# Antibody Fv variants against a bacterial ATP synthase delta/epsilon subunit

The target was a bacterial ATP synthase F1 complex delta/epsilon subunit N-terminal domain-containing protein.

Target sequence: MKLSIIDTEKTTTHTVNWVELNTPVGNMVIQEKHAPIVVELAPQQELLFELKNGEKQSITIVQGVAHVTREEVKILLPLAL

Starting Fv, numbered sequentially along each chain: VH: QVQLVQSGAEVKKPGSSVKVSCKASGGVSFISYVSWVRQAPGQGLEWMGWIYPQKGKTNYAQKFQGRVIITADESSNTAYMELNSLKSEDTAVYYCAKFMNLDPTSGYPGPTGGLYIWGQGTMVTVSS VL: DIVLTQTPLSLPVSLGDQASISCRSSQSVVDSDGDTLLHWYLQKPGQSPKLLIYKVSNRFSGVPDRFSGSGSGTDFTLKISRVEAEDLGVYFCSQQDPDYRLTFGAGTKLELK

The predicted pose of the binder on its target:
């Protein structure tokens, strides 16, 4: 599954097994072929994902939106990381 | 809610050791850097060290090298700080705190955004 | 071994005043990506420190816009445009070196006259 992290300066792309979103209404795990959704990310919480090699990564969310399609997850950050 | 919850206050004798725990919950985890900072009564903040739990890598302030041991259990989302050979001047509030991870690249990102979540603090009193 | 020198150590104010706190580093605090890893914290009485400003000038989430950070090289400033009662406490600057080791300034106590 493709994960794109998009800020005002650059796009960083990963191939991931899953993405874990923390939203104001709860936690959700996105895997390949998840139904499309657009959600606001909870500030001060983490975006978590697992790379194909099994290594996990986290990014602290100051402000952001997740745009989920069946093929990819886009994380839209209005400020540069 | 995002929080770091620390173990309770301790009273110790000189020459003993203390081990303080710190558990992350509420949408934060210890797969990346966590730091320990102490504050003696009426004094400023003093950095003790950090751990990168996924890799088990540590870095200690020179003052504490040889006396401090920082560990983590990623599966339980818990970090630990052990301070050995306690002295009266080790009487302080001990904080765990989590760095912001702002690097979206893969691999071993550095903690570039400051300490944005702090535990409630653990008072350790060293007296005879 | 980077030393951060804060001035003043005590800053008496009236509510509504502008406040300015200086932090000077003994050497540059730039990481390998060219970021300046200088941060500001507020510690209110009986509380844990809270992040205010990260990387010189970025306000953390929920921090009011009356707080601003600036500076370059080795000289950095935190400004409060109009001090409110909730702003009272001790302000610390901090830095991370290329190995992400931290140091803190000694703190500046913002207090009522």
């Amino acid at each position: 599954m493709k994960l794109s992290i998009i800020d005002t300066e650059k796009t960083t792309t990963h191939t991931v097994n899953w993405v874990e979103l923390n939203t104001p209404v709860g936690n959700m795990v996105i895997q390949e072929k998840h139904a499309p959704i657009v959600v606001e990310l909870a500030p001060q919480q983490e975006l978590l994902f697992e790379l194909k090699n099994g290594e996990k990564q986290s990014i602290t969310i100051v402000q952001g939106v997740a745009h989920v399609t069946r093929e990819e997850v886009k994380i839209l950050l209005p400020l540069a990381l | 809610q995002v929080q770091l919850v620390q173990s309770g206050a301790e009273v110790k004798k000189p020459g003993s050791s203390v081990k303080v725990s710190c558990k992350a919950s509420g949408g934060v985890s210890f797969i990346s850097y966590v730091s320990w900072v102490r504050q003696a009564p009426g004094q400023g903040l003093e950095w003790m060290g950090w751990i990168y739990p996924q890799k088990g890598k540590t870095n200690y302030a020179q003052k504490f090298q040889g006396r401090v041991i920082i560990t983590a259990d990623e599966s339980s989302n818990t970090a630990y700080m052990e301070l050995n050979s306690l002295k009266s001047e080790d009487t302080a509030v001990y904080y765990c705190a989590k760095f912001m991870n702002l690097d979206p690249t893969s691999g071993y990102p550095g903690p570039t955004g400051g300490l944005y979540i702090w535990g409630q603090g653990t008072m350790v009193t060293v007296s005879s | 071994d980077i030393v951060l020198t804060q001035t003043p150590l005590s800053l008496p104010v009236s509510l509504g005043d502008q406040a300015s706190i200086s932090c000077r580093s003994s050497q540059s605090v730039v990481d390998s990506d060219g970021d300046t890893l200088l941060h500001w914290y507020l510690q209110k009485p009986g509380q844990s420190p809270k992040l205010l400003i990260y990387k010189v000038s970025n306000r953390f989430s929920g921090v009011p816009d009356r707080f601003s950070g600036s500076g370059s090289g080795t000289d950095f400033t935190l400004k409060i445009s109009r001090v409110e009662a909730e702003d009272l406490g001790v302000y610390f600057c901090s830095q991370q070196d290329p190995d992400y080791r931290l140091t803190f300034g000694a703190g500046t106590k913002l207090e009522l006259k």

Every structure and outcome here reflects a computed view of the interface rather than a laboratory measurement.

## CDR-H1 and the CDR-H3 tip

The outcome of VH V28→P with VH S29→G was a predicted loss of binding relative to the starting design, which remained the current lead. In CDR-H1, VH V28 had packed on target E46, and VH S29 had hydrogen-bonded to E46 through both backbone and side chain. The proline rested on target L48 instead, and the glycine held no stable contact. Losing the grip on E46 probably mattered, though the two replacements were not separated.

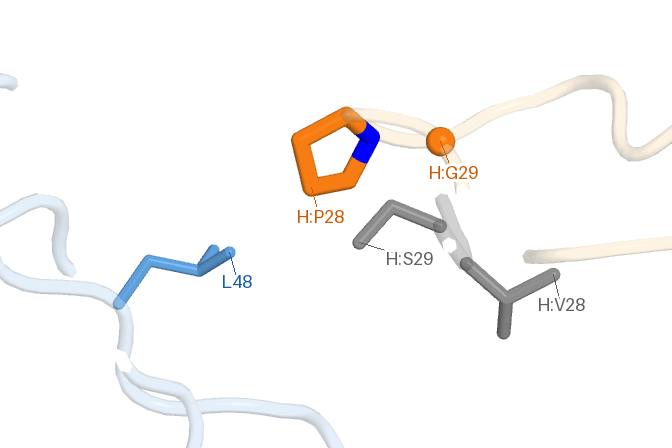
VH V28→P and S29→G near target L48, with the old binder laid onto the new pose, old side chains in gray, new ones in orange and target residues in blue. Dashes in these pictures mark polar contacts in a single prediction; a bond that most other predictions lack is treated as absent in the text.

Against the target, the variant combining VH D103→L and VL N58→H was predicted to perform better, and it became the current lead. In CDR-H3, the aspartate had only grazed target I59. The leucine packed on target I5, T12, I59 and L81, and its backbone hydrogen-bonded to target K10. VH N101 and P109 also settled onto I59, while VH P104 gave up its packing on I5, K10 and T12. This largely nonpolar patch plausibly suited leucine better than a carboxylate. VL position 58, in CDR-L2, made no lasting contact in either form, but a contribution from it could not be excluded.

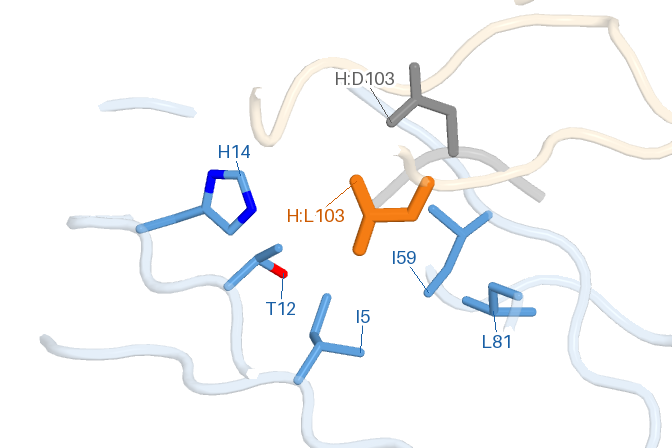
VH D103→L with target I5, T12, H14, I59 and L81.

## CDR-H2 and CDR-H3 around target E55 and H14

The VH Y52→H replacement compromised predicted affinity and was dropped. This CDR-H2 tyrosine had brushed target E55, whereas histidine made no steady contact, and VH N101 lost its packing on target I59. The larger ring may have supported neighboring loops.

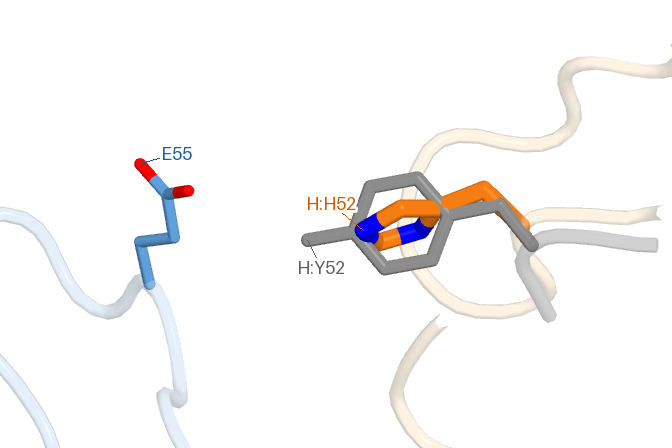
VH Y52→H with target E55.

The outcome of VH Y108→L was no real change in predicted binding, so the current lead kept tyrosine. The CDR-H3 tyrosine had hydrogen-bonded to target E55, while leucine packed on target L51 and Q57. The new packing apparently offset the lost polar contact.

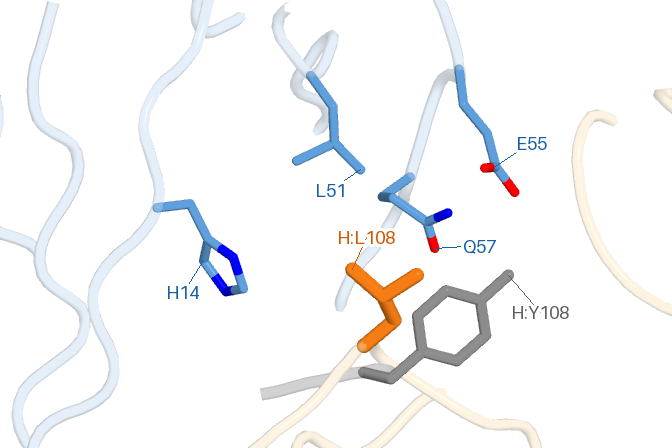
VH Y108→L with target H14, L51, E55 and Q57.

Against the target, the VH Q54→S variant was predicted to perform far worse than the current lead and was set aside. From CDR-H2, glutamine had packed on target K56 and hydrogen-bonded to its backbone. The shorter serine scarcely reached K56 in this model, which likely explained the drop.

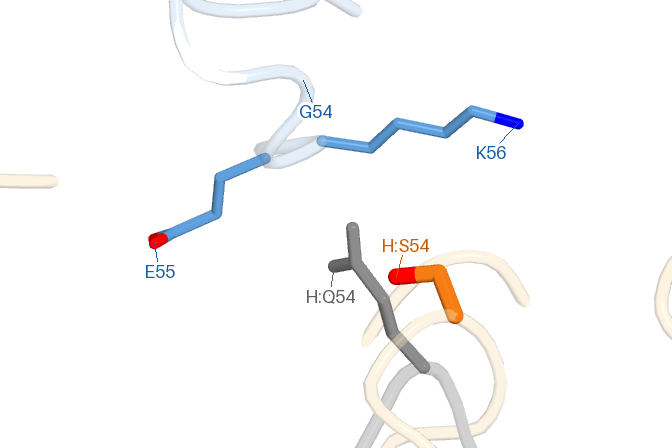
VH Q54→S with target G54, E55 and K56.

The VH Y52→F and VH G107→N replacements together weakened predicted affinity, and neither was kept. Phenylalanine, lacking the hydroxyl, lost the tyrosine's faint contact with target E55. In CDR-H3, asparagine packed on target T12, where glycine had only skimmed T12 and H14. Farther away, VH G26 lost a backbone hydrogen bond to target Q45, and VH I31 came off target S58. Either replacement could have been responsible.

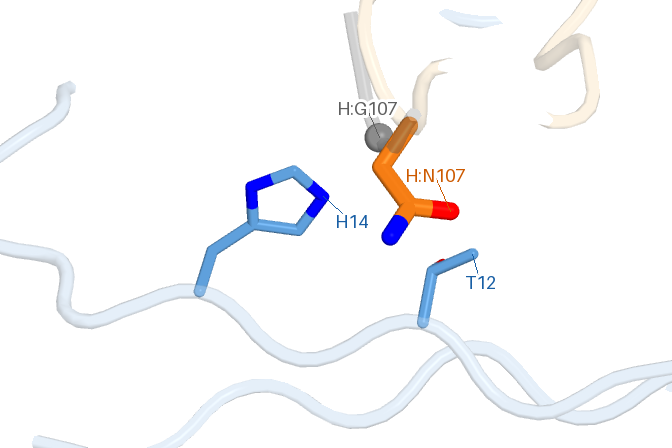
VH G107→N with target T12 and H14.

The outcome of VH P104→V was a predicted gain in binding, making this variant the current lead. Proline had lain at the fringe of target K10 and T12, and valine had no stable contact at all. The gains came nearby: VH N101 hydrogen-bonded to the backbone of target S58, the VH G107 backbone bonded to target H14, and VH Y108 packed on H14. Removing proline's backbone constraint may have let CDR-H3 seat more closely.

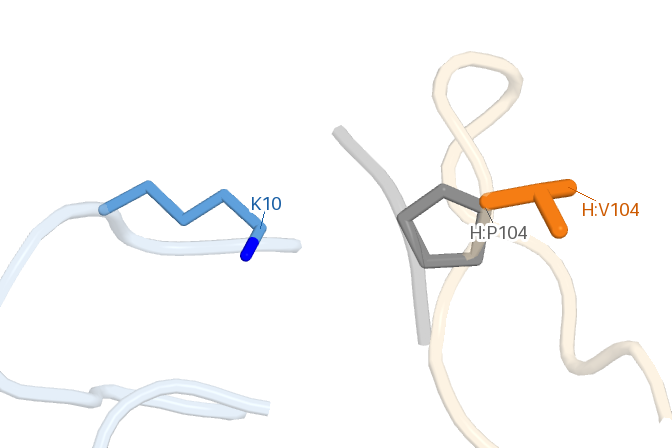
VH P104→V with target K10.

## Along the target strand from K56 to T60

Against the target, VH Q54→S on this background was predicted to do worse than the current lead and was not retained. Glutamine had again supplied packing on target K56 and a hydrogen bond to its backbone, and serine maintained neither.

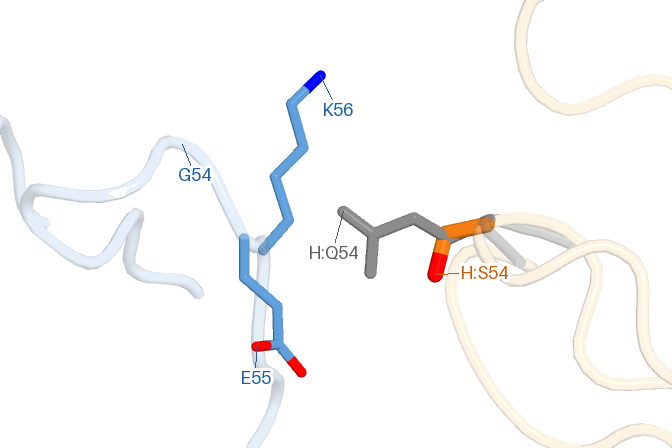
VH Q54→S with target G54, E55 and K56.

The VH Y52→T and VH N101→Y replacements sharply compromised predicted affinity and were discarded. Threonine lost the tyrosine's light contacts with target E55, K56 and Q57. In CDR-H3, VH Y101 kept the backbone hydrogen bonds to target T60, but traded asparagine's hydrogen bonds to target S58 for packing on S58 and I59. A compact polar side chain seemed the better match for this strand, although position 52 may have shared the blame.

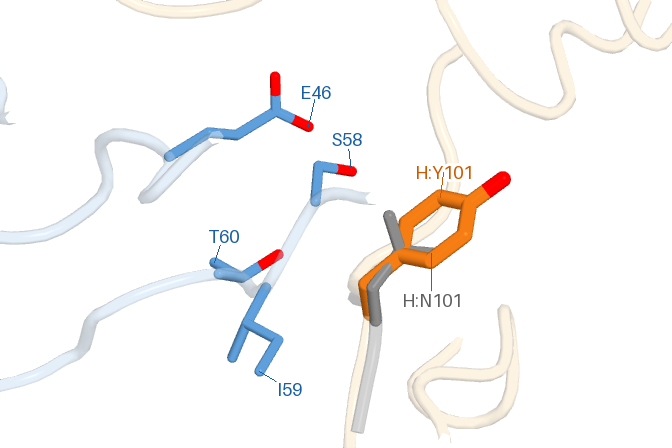
VH N101→Y with target E46, S58, I59 and T60.

The outcome of VH I31→S was a loss of predicted binding, leaving the current lead unchanged. This CDR-H1 isoleucine had spanned target L48, K56, Q57 and S58, while serine made only glancing contact with L48. The site appeared to need nonpolar bulk to bridge the two strands.

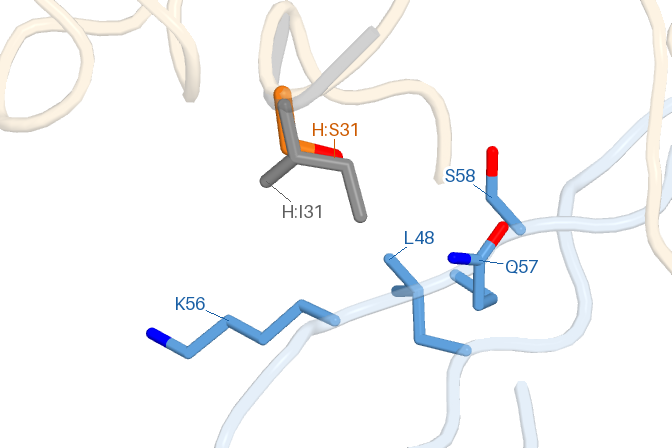
VH I31→S with target L48, K56, Q57 and S58.

## Around target V62 and Q44

Against the target, the variant with VH F30→V and VH L102→F was predicted to outperform the current lead, and replaced it. VH position 30, in CDR-H1, had no persistent contact before or after. In CDR-H3, leucine had packed on target L81, and phenylalanine covered both L81 and V62. Framework residue VH E74 gained a salt bridge to target K56, and VH Y108 packed on target Q57. Meanwhile, VH N101 lost its bond to the target S58 backbone, and VH P109 left target F49. Wider hydrophobic coverage was a plausible cause, but neither replacement was tested alone.

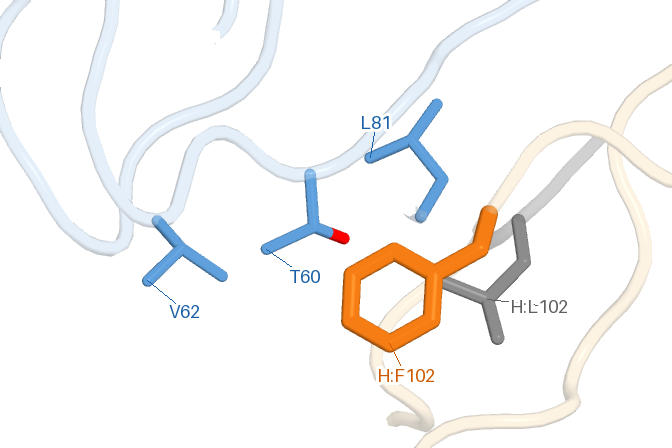
VH L102→F with target T60, V62 and L81.

The VL F60→W replacement severely compromised predicted affinity and was dropped. The CDR-L2 phenylalanine had packed on target Q44. With tryptophan, the complex could not be placed reliably, so no contacts were available to explain the result.

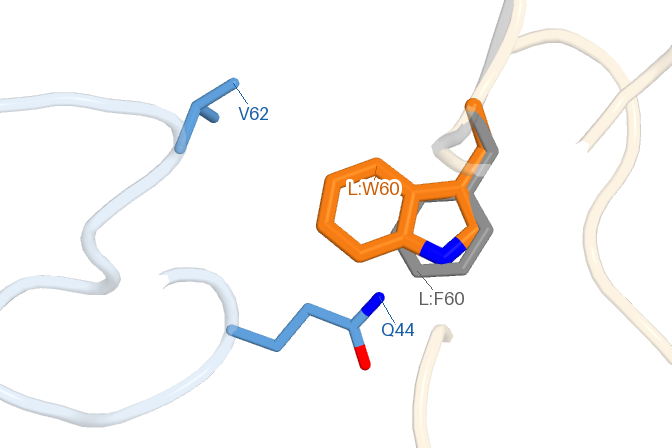
VL F60→W laid onto the earlier design's pose, with target Q44 and V62.

The outcome of VH F102→W was a predicted loss of binding, and phenylalanine stayed. Tryptophan still packed on target L81 but no longer on V62. Like leucine, it reached only L81, suggesting that shape mattered more than size.

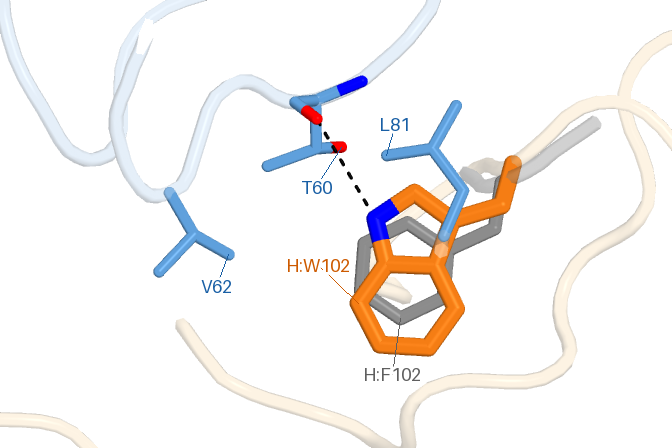
VH F102→W with target T60, V62 and L81.

## CDR-H1 and CDR-H2 at target E46 and K56

Against the target, the VH S29→H variant was predicted to fare far worse than the current lead and was set aside. Serine's hydrogen bonds to target E46 gave way to marginal contacts with target N22 and Q45, and the pose shifted. VH G27 lost its backbone pairing with E46, while VH V2 and I31 came off target Q45 and L48, respectively. The ring was probably too bulky for this close approach.

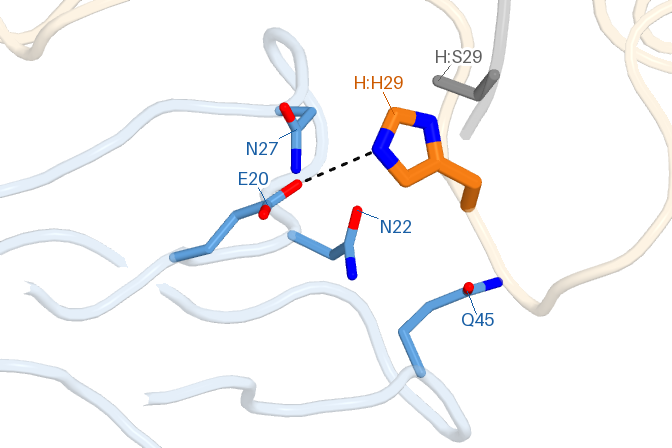
VH S29→H with target E20, N22, N27 and Q45, the old binder laid onto the new pose.

The VH Q54→S replacement, made on the background carrying VH V30 and F102, boosted predicted affinity and was kept. Here glutamine had packed on target E55 and K56 without its earlier hydrogen bond. Serine packed on K56 and bonded to its backbone, as did the side chain of VH Y52. VH G27 gained a backbone bond to target N22, and VH S29 packed on target L48 while losing its side-chain bond to E46. VH I31 and Y108 lost packing on target S58 and Q57, respectively. In each comparison at position 54, the favored residue was the one that bonded to the K56 backbone, suggesting that this bond mattered more than side-chain identity.

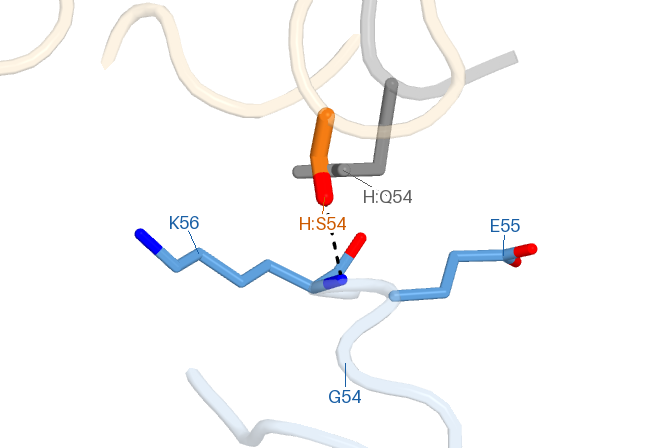
VH Q54→S with target G54, E55 and K56.

## The resulting interface

That variant was the best overall, with a confidently modelled interface and far better predicted binding than the start. It carried VH F30→V, Q54→S, L102→F, D103→L and P104→V, plus VL N58→H.

Final Fv: VH: QVQLVQSGAEVKKPGSSVKVSCKASGGVSVISYVSWVRQAPGQGLEWMGWIYPSKGKTNYAQKFQGRVIITADESSNTAYMELNSLKSEDTAVYYCAKFMNFLVTSGYPGPTGGLYIWGQGTMVTVSS VL: DIVLTQTPLSLPVSLGDQASISCRSSQSVVDSDGDTLLHWYLQKPGQSPKLLIYKVSHRFSGVPDRFSGSGSGTDFTLKISRVEAEDLGVYFCSQQDPDYRLTFGAGTKLELK

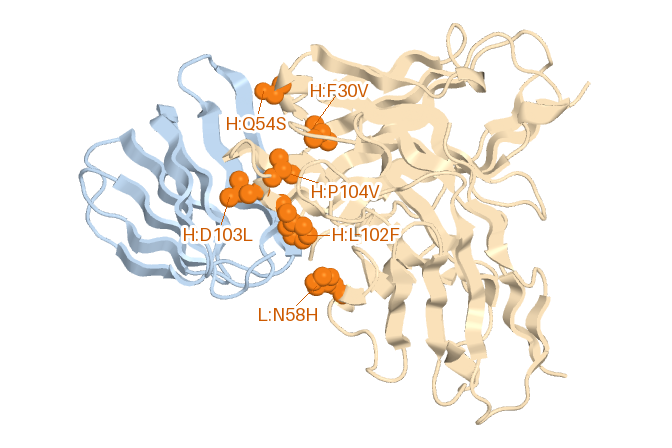
The whole final complex, with the target in pale blue, the binder in pale orange and side chains that differ from the start as orange spheres.

The predictions favored a VH-dominated interface that hydrogen-bonded to the target's strands. VH G27 and a small residue at VH 29 held target E46 through their backbones, with VH K98 adding a salt bridge. Polar VH N101 engaged target S58 and T60. Tyrosine at VH 52 and a hydrogen-bond donor at VH 54 met the target K56 backbone, with the preferred donor depending on the rest of the binder.

Around these bonds, the favored designs placed fitted hydrophobic side chains: VH I31 across target L48 and K56, VH F102 over target V62 and L81, and VH L103 on target I5 and I59. Valine was preferred to proline at VH 104, while VH 108 tolerated tyrosine or leucine.

The predictions disfavored histidine at VH 29, serine at VH 31, and tryptophan at VH 102 or VL 60. Every variant that replaced VH Y52 or N101 also fared worse, though most of those carried a second replacement.